Shikimate kinase, here from Chloroflexota, offers a binder an awkward mixture. The target's Ala91, Ala92, Ala93, Phe94 and Pro95 form a greasy strip, with Ala59, Val60, Val62 and Leu89 also there to be covered. Threaded around them are charges of both signs: Asp55 and Glu63, then Arg56, Arg69, Arg85 and Arg88. A binder has to bury the first group without leaving the second unanswered. The structures here are computer models, and every verdict on binding is computed from a predicted interface, not measured.

Target, possibly one domain of the full protein: MLLYLFGLPAAGKNYVGRVLAEAFGYTFYDGDLDLTPEMRDAVREERPFTDTMRDRYYAVLVERIADLRAEHPALAFCQATFKERHRRLIAAAFPDVVFVLVAADEATRLARLAGGNNPVTVAYARQIAAFFEPPTHPHHVIVNEGGRAEVVAQLADLLAWLAEG

Starting binder, an 85-residue minibinder: QFDFKKRGINLSSLSKKQRADRKAYAAEVMDDLLIRAVYAAENGDDDDDDDDYGYYDSEEERLKIKPSKAEMKLFGFLKAIYKAL

Computed backbone of the complex, before any changes:
Amino acid sequence: MLLYLFGLPAAGKNYVGRVLAEAFGYTFYDGDLDLTPEMRDAVREERPFTDTMRDRYYAVLVERIADLRAEHPALAFCQATFKERHRRLIAAAFPDVVFVLVAADEATRLARLAGGNNPVTVAYARQIAAFFEPPTHPHHVIVNEGGRAEVVAQLADLLAWLAEG
Amino acid sequence: QFDFKKRGINLSSLSKKQRADRKAYAAEVMDDLLIRAVYAAENGDDDDDDDDYGYYDSEEERLKIKPSKAEMKLFGFLKAIYKAL
């Protein structure tokens, strides 16, 4: 099973992915580990990513996901994946992918961003959120606004539904 | 033949609508990569990255950019998926 966890920054994609690993025996992988050299340069130089850079990056991620799936039959793969066309690229490469939107309301995300080591302004966070394309593909939602028990309960329901087919 | 089962990819569980959607997505990505490869072969590689704070290339400029090595591997992978769907 490939669960592809996507969503806005500070929604808690990695937290949900770690819960899948700890409670449901999934392999968790953070797709940001595979940022390309050109993307790493852009971050260092405080330059935004272009769509061309993203196109190259998601091709790298397809290769990574394919390699991981060969070794890990239950995979939780996390990446923000802002654009629908890149979600379609992932779905084309992995026709059996299950997309999971990890969601949290704006107030929760802003509080999490403000509590981090590199606080982000409200204006910047809203600007980033405006670039996130709402998903139009079939997907599931995990609401990450409460605690671990609420995330576990939602994941248990999702996995039970998927097992029924 | 490419062994999707050894990679953990399960095509047998897909509905007819899911198969059709996945085929269309694969065709869309392969067509994009083909257009970019043909443009590069006919006109040379246009690798002009925009360094302003924009997060998006124009579609016309993006289609001029030669596919990367990883993108060409993706093309071959999608071709195998498309045939299996």

The binder meets this surface with an N-terminal loop, helix 1 and helix 3, helped by a few residues between them. Each step makes three replacements at once in the incumbent, the best design so far.

The first step combines D49A, E71Y and L85M. Asp49 has no steady contact. Glu71, on helix 3, lies against the target's Arg56 and Ala59, though near the like-charged Asp55. Leu85, at the C-terminal end, packs on the target's Pro95. The trio is predicted to be strongly deleterious, and the incumbent stays. The modelled complex is too uncertain to read new contacts; one plausible factor is that tyrosine gives up the negative charge beside Arg56.

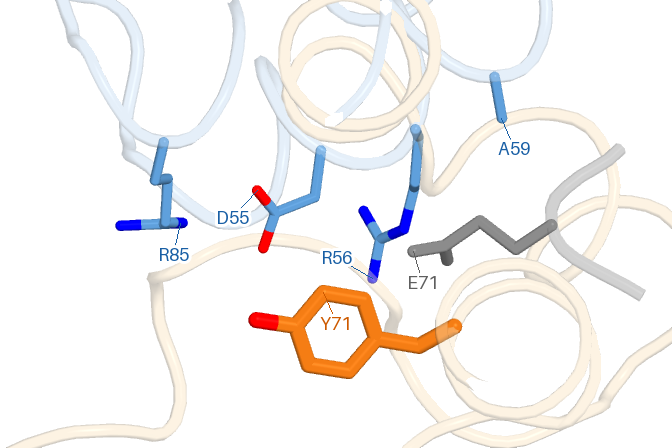
E71Y is laid onto the earlier design's pose, with the old side chain gray, the new one orange and the target's Asp55, Arg56, Ala59 and Arg85 blue. These views use one predicted model apiece and draw its polar contacts as dashes; the text counts only contacts that most of the models share.

Next come E28K, Y56L and A70G. Glu28, on helix 1, forms a salt bridge with the target's Arg88; Tyr56 has no steady contact; the binder's Ala70, on helix 3, packs on the target's Ala59 and Val60. This is a poorer predicted binder, so the incumbent is kept. Lys28 finds no steady partner, Leu56 grazes the target's Thr50, and Gly70 only lightly meets Ala59. Putting a positive charge where one already faces Arg88 probably hurts.

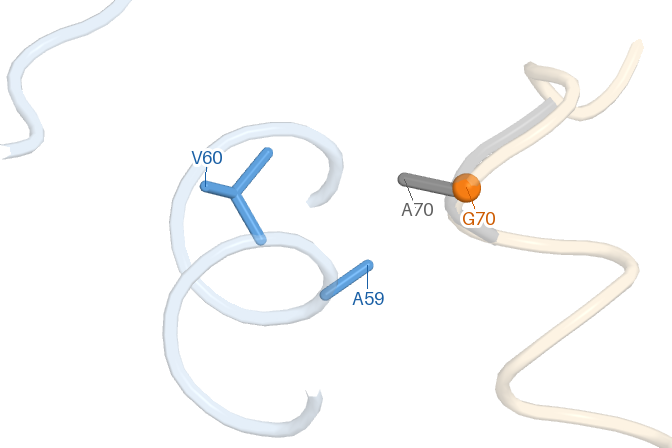
A70G is shown beside the target's Ala59 and Val60.

The following step tries D50W, D51N and L85F. The binder's Asp50 and Asp51 sit in a loop without steady contacts, while Leu85 covers the target's Pro95. Binding is predicted to diminish greatly, and nothing carries forward. Yet Phe85 still packs on Pro95, Asn51 brushes the target's Arg56, and Trp50 touches nothing steadily. The contacts don't explain so large a loss.

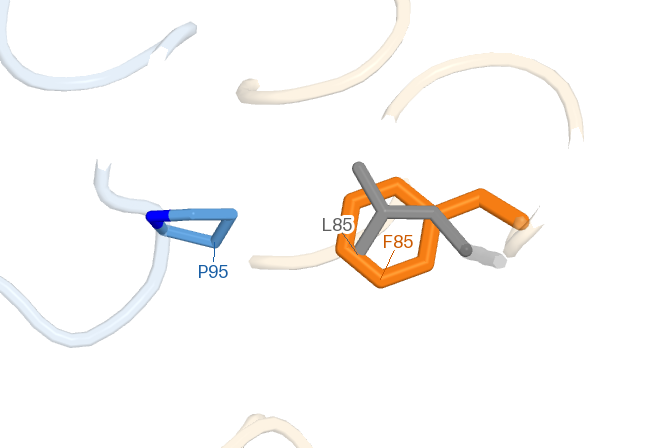
L85F is shown against the target's Pro95.

L11M, A26L and D50S are next. Leu11, in the N-terminal loop, packs on the target's Pro95; Ala26, on helix 1, lightly meets the target's Ala92; Asp50 remains without a steady contact. The result is a much poorer predicted binder, and the incumbent stands. No reliable arrangement emerges from the model. Leucine's extra bulk at position 26 may crowd the interface.

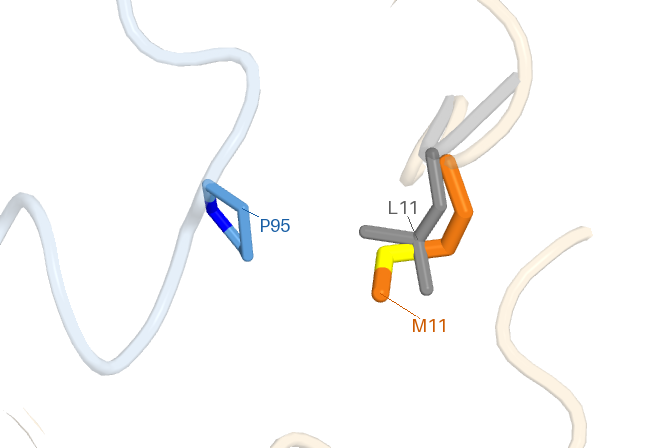
L11M is shown near the target's Pro95.

Now V29I, D50E and E71G go in together. Val29, on helix 1, packs on the target's Leu89; Asp50 is idle; Glu71 lies along the target's Arg56 and Ala59. The combination is predicted to be highly deleterious and is dropped. Ile29 keeps Leu89 and Glu50 stays idle, but Gly71 merely brushes Ala59. Elsewhere, Arg22 gains a side-chain hydrogen bond to the backbone of the target's Ala91, while Glu28 loses its salt bridge with Arg88. Glycine offers neither charge nor bulk beside Arg56, a likely part of the loss.

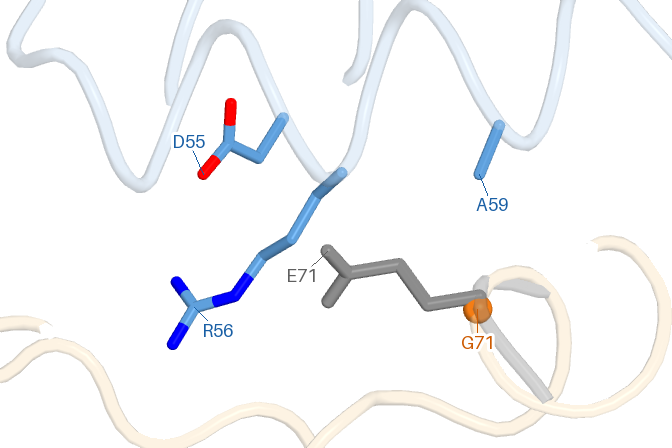
E71G is shown beside the target's Asp55, Arg56 and Ala59.

K6Q, Y55H and L78S follow. Lys6 lightly touches the target's Ala70, Tyr55 does the same with the target's Pro48 and Thr50, and Leu78, on helix 3, packs on the target's Ala92 and Ala93. Predicted binding drops sharply, leaving the incumbent in place. Gln6 retains its light touch, but His55 and Ser78 have no steady contact. Serine is probably too small and polar to replace leucine against two alanines.

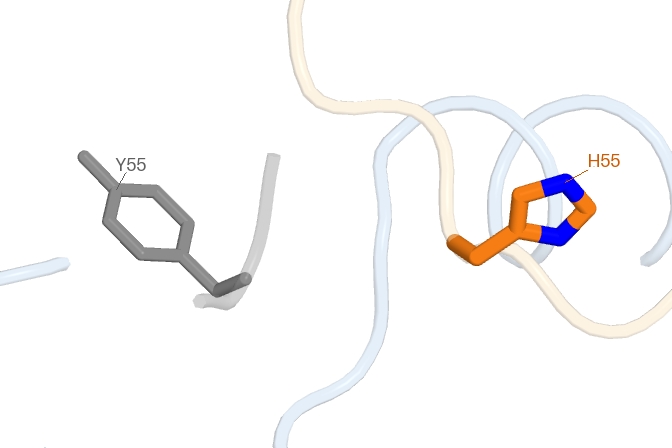
Y55H is shown with the old binder laid onto the new pose, where no target residue is close enough to be drawn.

The next step places R22I, Y25L and A26L along helix 1. Arg22 packs on the target's Ala91 and Pro95, and its side chain hydrogen-bonds to Pro95's backbone. Tyr25 packs on the target's Arg88, Ala91, Ala92 and His137, with a hydrogen bond to His137. Ala26 lightly meets Ala92. The trio is a far poorer predicted binder, so it is set aside. The model settles on no dependable pose; isoleucine and leucine cannot replace the side-chain hydrogen bonds at 22 and 25, which may contribute.

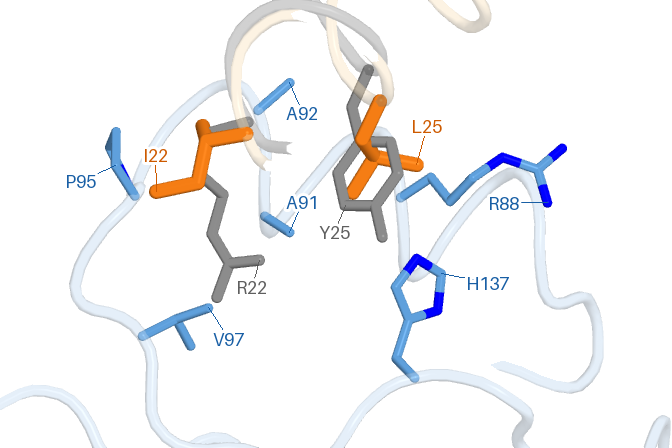
Y25L and R22I are laid onto the earlier pose, near the target's Arg88, Ala91, Ala92, Pro95, Val97 and His137.

Y25L returns with K6Y and D57G. Besides Tyr25's contacts, the step affects Lys6's light touch on the target's Ala70 and Asp57's on the target's Thr50 and Asp51. Binding is predicted to diminish, and the incumbent holds. Leu25 still packs on Arg88, Ala91 and Ala92 but loses His137 altogether; Tyr6 and Gly57 make no steady contact. Losing tyrosine's polar group is a likely cost.

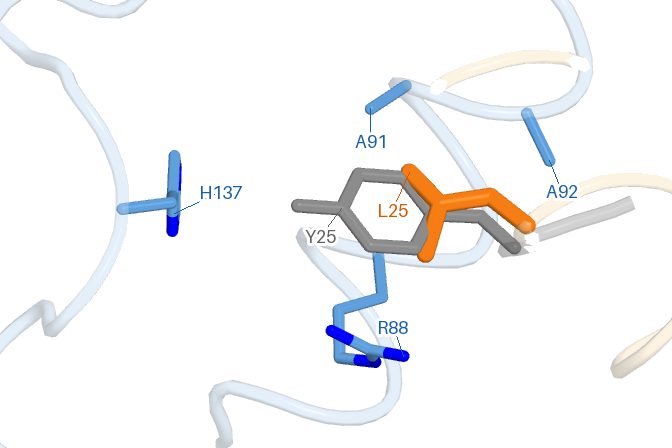
Y25L is shown with the target's Arg88, Ala91, Ala92 and His137.

Y25L then appears with R7Y and F77R. Arg7, in the N-terminal loop, lightly touches the target's Ala66, Asp67, Arg69 and Ala70; Phe77, on helix 3, packs on the target's Ala66, Ala93 and Phe94. This version is predicted to be deleterious and goes no further. Tyr7 packs on Ala66 and Ala70, and Leu25 again misses His137. Arg77 only skims the target's Val62, Glu63 and Ala66. Ile81 gains packing on Ala93, while Leu85 loses Pro95. A charged arginine is probably a weak substitute for phenylalanine on this greasy patch.

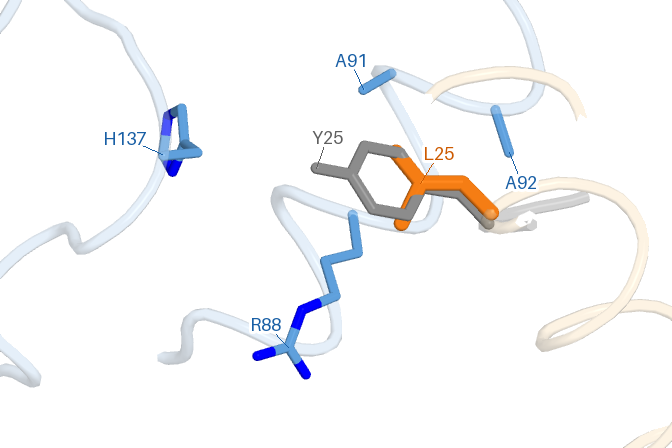
Y25L, here combined with R7Y and F77R, is shown with the target's Arg88, Ala91, Ala92 and His137.

K6A, L14I and A70V come next. Lys6 brushes the target's Ala70, Leu14 packs on the target's Pro95, and the binder's Ala70 covers the target's Ala59 and Val60. The outcome is a poorer predicted binder, and the incumbent remains. All three positions keep their contacts, with Ile14 adding the target's Asp96. Elsewhere, however, Glu71 loses its packing on Ala59, and the binder's Arg36 comes near the target's Arg56. That meeting of like charges may count against it.

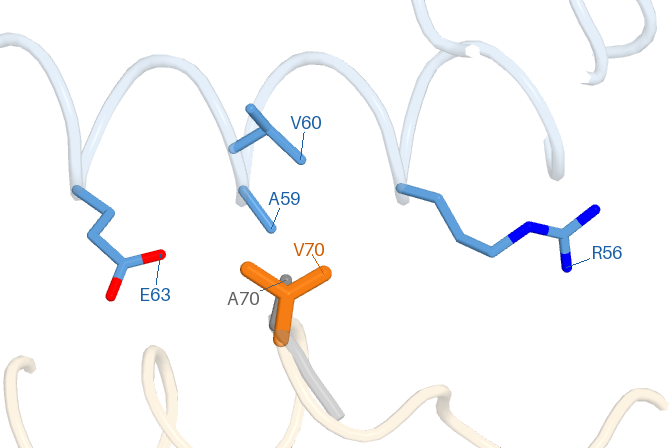
A70V is shown beside the target's Arg56, Ala59, Val60 and Glu63.

The next replacements are R7Y, L11I and S13K. Arg7 makes light contacts with the target's Ala66, Asp67, Arg69 and Ala70; Leu11 packs on Pro95; Ser13 has no steady contact. Together they are predicted to be beneficial, and all three carry forward in a new incumbent. Tyr7 packs on Ala66, and its backbone hydrogen-bonds to Arg69. Ile11 keeps Pro95, Lys13 grazes the target's Gly165, and Ile81 gains Ala93. An uncharged aromatic ring plausibly suits the alanine better than arginine did.

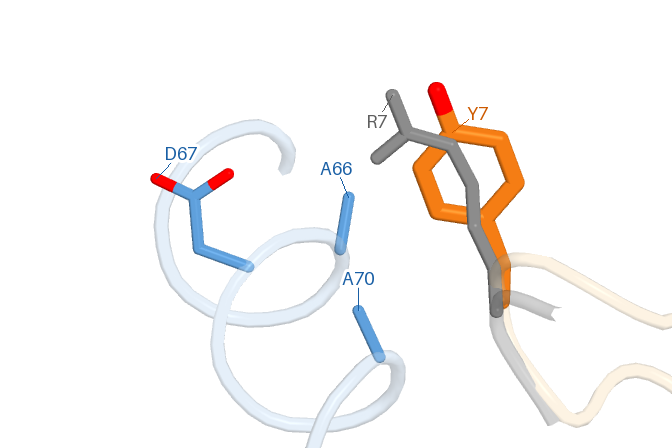
R7Y is shown near the target's Ala66, Asp67 and Ala70.

A26F, Y53T and S68W are tried on that design. Ala26 lightly touches the target's Ala92, Tyr53 the target's Arg47, and Ser68 packs on the target's Arg56. Predicted binding falls steeply, so the incumbent is unchanged. The new complex cannot be placed with confidence; large aromatic rings replacing small residues at 26 and 68 may simply not fit.

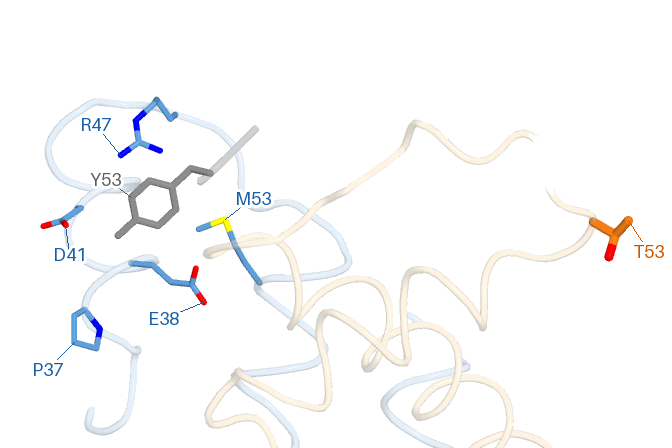
Y53T is laid onto the earlier pose, near the target's Pro37, Glu38, Asp41, Arg47 and Met53.

V29I reappears, now with V38E and F77W. Val29 packs on the target's Leu89, Val38 has no steady contact, and Phe77 covers the target's Val62, Ala66, Ala93 and Phe94. The trio is a better predicted binder, and its replacements join the incumbent. Ile29 holds Leu89, and Glu38 remains free. Trp77 gives up Val62 but keeps the other three, adding a side-chain hydrogen bond to Ala93's backbone. Tyr7 gains packing on the target's Ala70, Asp57 hydrogen-bonds to both the backbone and side chain of the target's Thr52, and Tyr25 loses Ala92. Tryptophan's pairing of a broad greasy surface with a polar group likely helps.

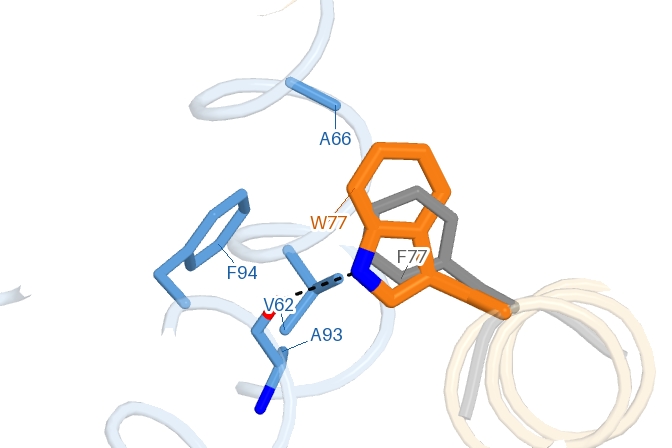
F77W is shown with the target's Val62, Ala66, Ala93 and Phe94.

I9L, E71P and K73Y come next. Ile9 packs on the target's Phe94, Glu71 on the target's Arg56 and Ala59, and Lys73 forms a salt bridge with the target's Glu63. The change is predicted to be severely deleterious, and the incumbent survives intact. Its contacts cannot be read reliably. Proline disfavors a regular helix, so its placement in helix 3 is a likely problem.

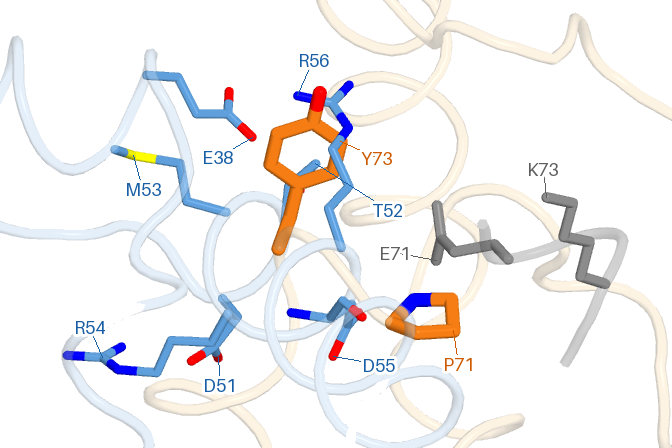
E71P and K73Y are laid onto the earlier pose, near the target's Glu38, Asp51, Thr52, Met53, Arg54, Asp55 and Arg56.

Another step joins I9H, K73N and L74I. Ile9 and Lys73 have the roles just described, while Leu74 packs on the target's Ala59, Val62 and Leu89. Binding is predicted to diminish drastically, and none of the three is retained. Again the modelled pose is unreliable. Uncharged asparagine cannot keep lysine's salt bridge with Glu63, which may be part of the trouble.

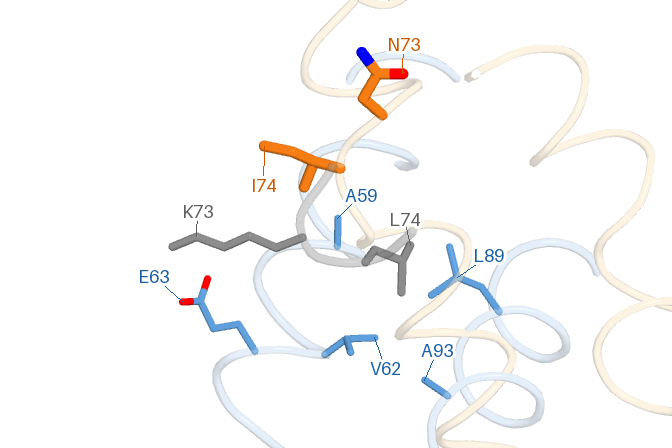
L74I and K73N are laid onto the earlier pose, near the target's Ala59, Val62, Glu63, Leu89 and Ala93.

Y7I, N10Q and I29L follow. Tyr7 packs on the target's Ala66 and Ala70, with its backbone hydrogen-bonded to Arg69. Asn10's backbone hydrogen-bonds to the target's Asp96, and Ile29 packs on Leu89. This is a poorer predicted binder, and the incumbent stays. Ile7 packs on Arg69, Ala70 and Phe94, Gln10 only brushes Asp96, and Leu29 keeps Leu89. Ile9 gains Pro95, while Arg62 loses packing on the target's Thr52. Losing the backbone hydrogen bonds at both 7 and 10 may outweigh the added greasy contact.

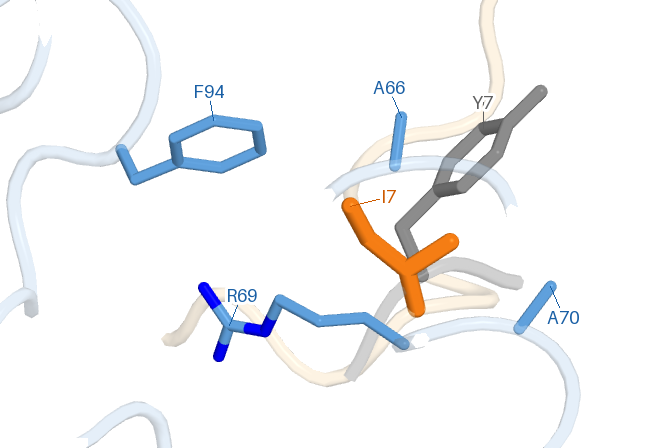
Y7I is shown with the target's Ala66, Arg69, Ala70 and Phe94.

Y7W, Y55E and W77I are now combined. Tyr7 and Trp77 both cover the target's Ala66 and make the hydrogen bonds already described; Tyr55 has no steady contact. The trio is predicted to be neutral, so the incumbent is retained. Trp7 packs on Val62, Ala66 and Phe94 but loses the backbone bond to Arg69; Glu55 grazes Thr50, and Ile77 has no steady contact. Phe4 and Ile9 gain Pro95, and Tyr25 regains Ala92, while Asp57 loses its bonds to Thr52 and the binder's Ala70 loses Val60. Trp7's large greasy surface may offset the loss at 77.

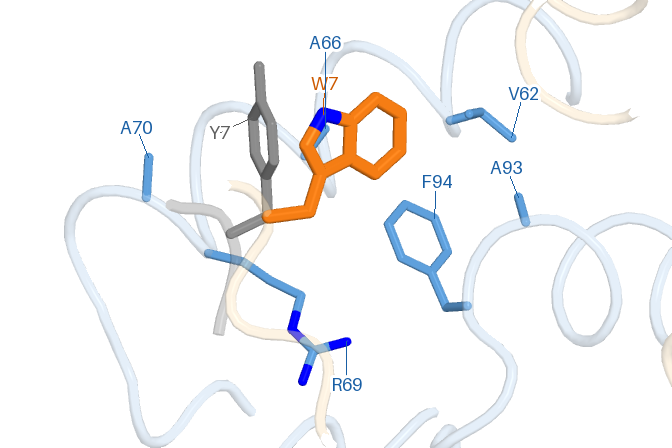
Y7W is shown with the target's Val62, Ala66, Arg69, Ala70, Ala93 and Phe94.

Then come I29P, E59N and E71D. Ile29 packs on the target's Leu89, Glu59 lightly touches the target's Arg85, and Glu71 lies against Arg56 and Ala59. The result is a much poorer predicted binder, and the incumbent is kept. No trustworthy pose emerges. Proline within helix 1 is a likely culprit, though the shorter acid at 71 may also matter.

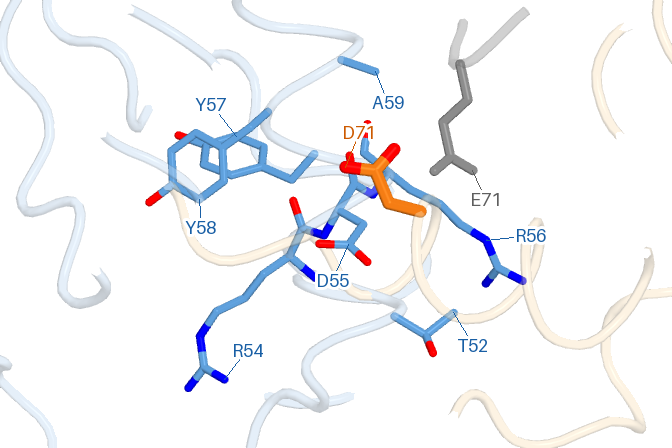
E71D is laid onto the earlier pose, near the target's Thr52, Arg54, Asp55, Arg56, Tyr57, Tyr58 and Ala59.

The overall best is therefore the design carrying R7Y, L11I, S13K, V29I, V38E and F77W, a far better predicted binder than the start.

Final binder: QFDFKKYGINISKLSKKQRADRKAYAAEIMDDLLIRAEYAAENGDDDDDDDDYGYYDSEEERLKIKPSKAEMKLFGWLKAIYKAL

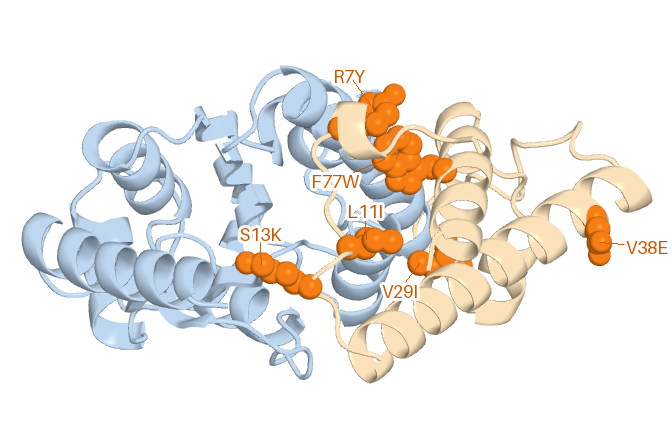
The whole final complex shows the target in pale blue and the binder in pale orange, with side chains that differ from the start as orange spheres.

What does this target want? The predictions favor greasy side chains over its alanine-rich strip: leucine at 74 and 78, and a broad aromatic at 77, where tryptophan can also hydrogen-bond. Isoleucine at 77 loses that contact, yet its trio comes out neutral, so other positions can compensate. At 7, tyrosine is favored, with tryptophan a possible alternative. Position 29 needs a greasy residue for Leu89; valine, isoleucine and leucine all make that contact.

The charged rim calls for matching partners: Glu28 for Arg88, Lys73 for Glu63 and Arg62 for Asp55. Arg22 and Tyr25 add hydrogen bonds beside the greasy strip, and every trio with leucine at 25 fares worse. Glu71 is best left alone, since all four trios that change it do much worse, though its neighbor Asp55 makes it an imperfect match.

The predictions also advise against bulk at 26, proline within the helices, and reversed charge at 28. Because replacements always came in threes, these remain leanings about single residues, not proof.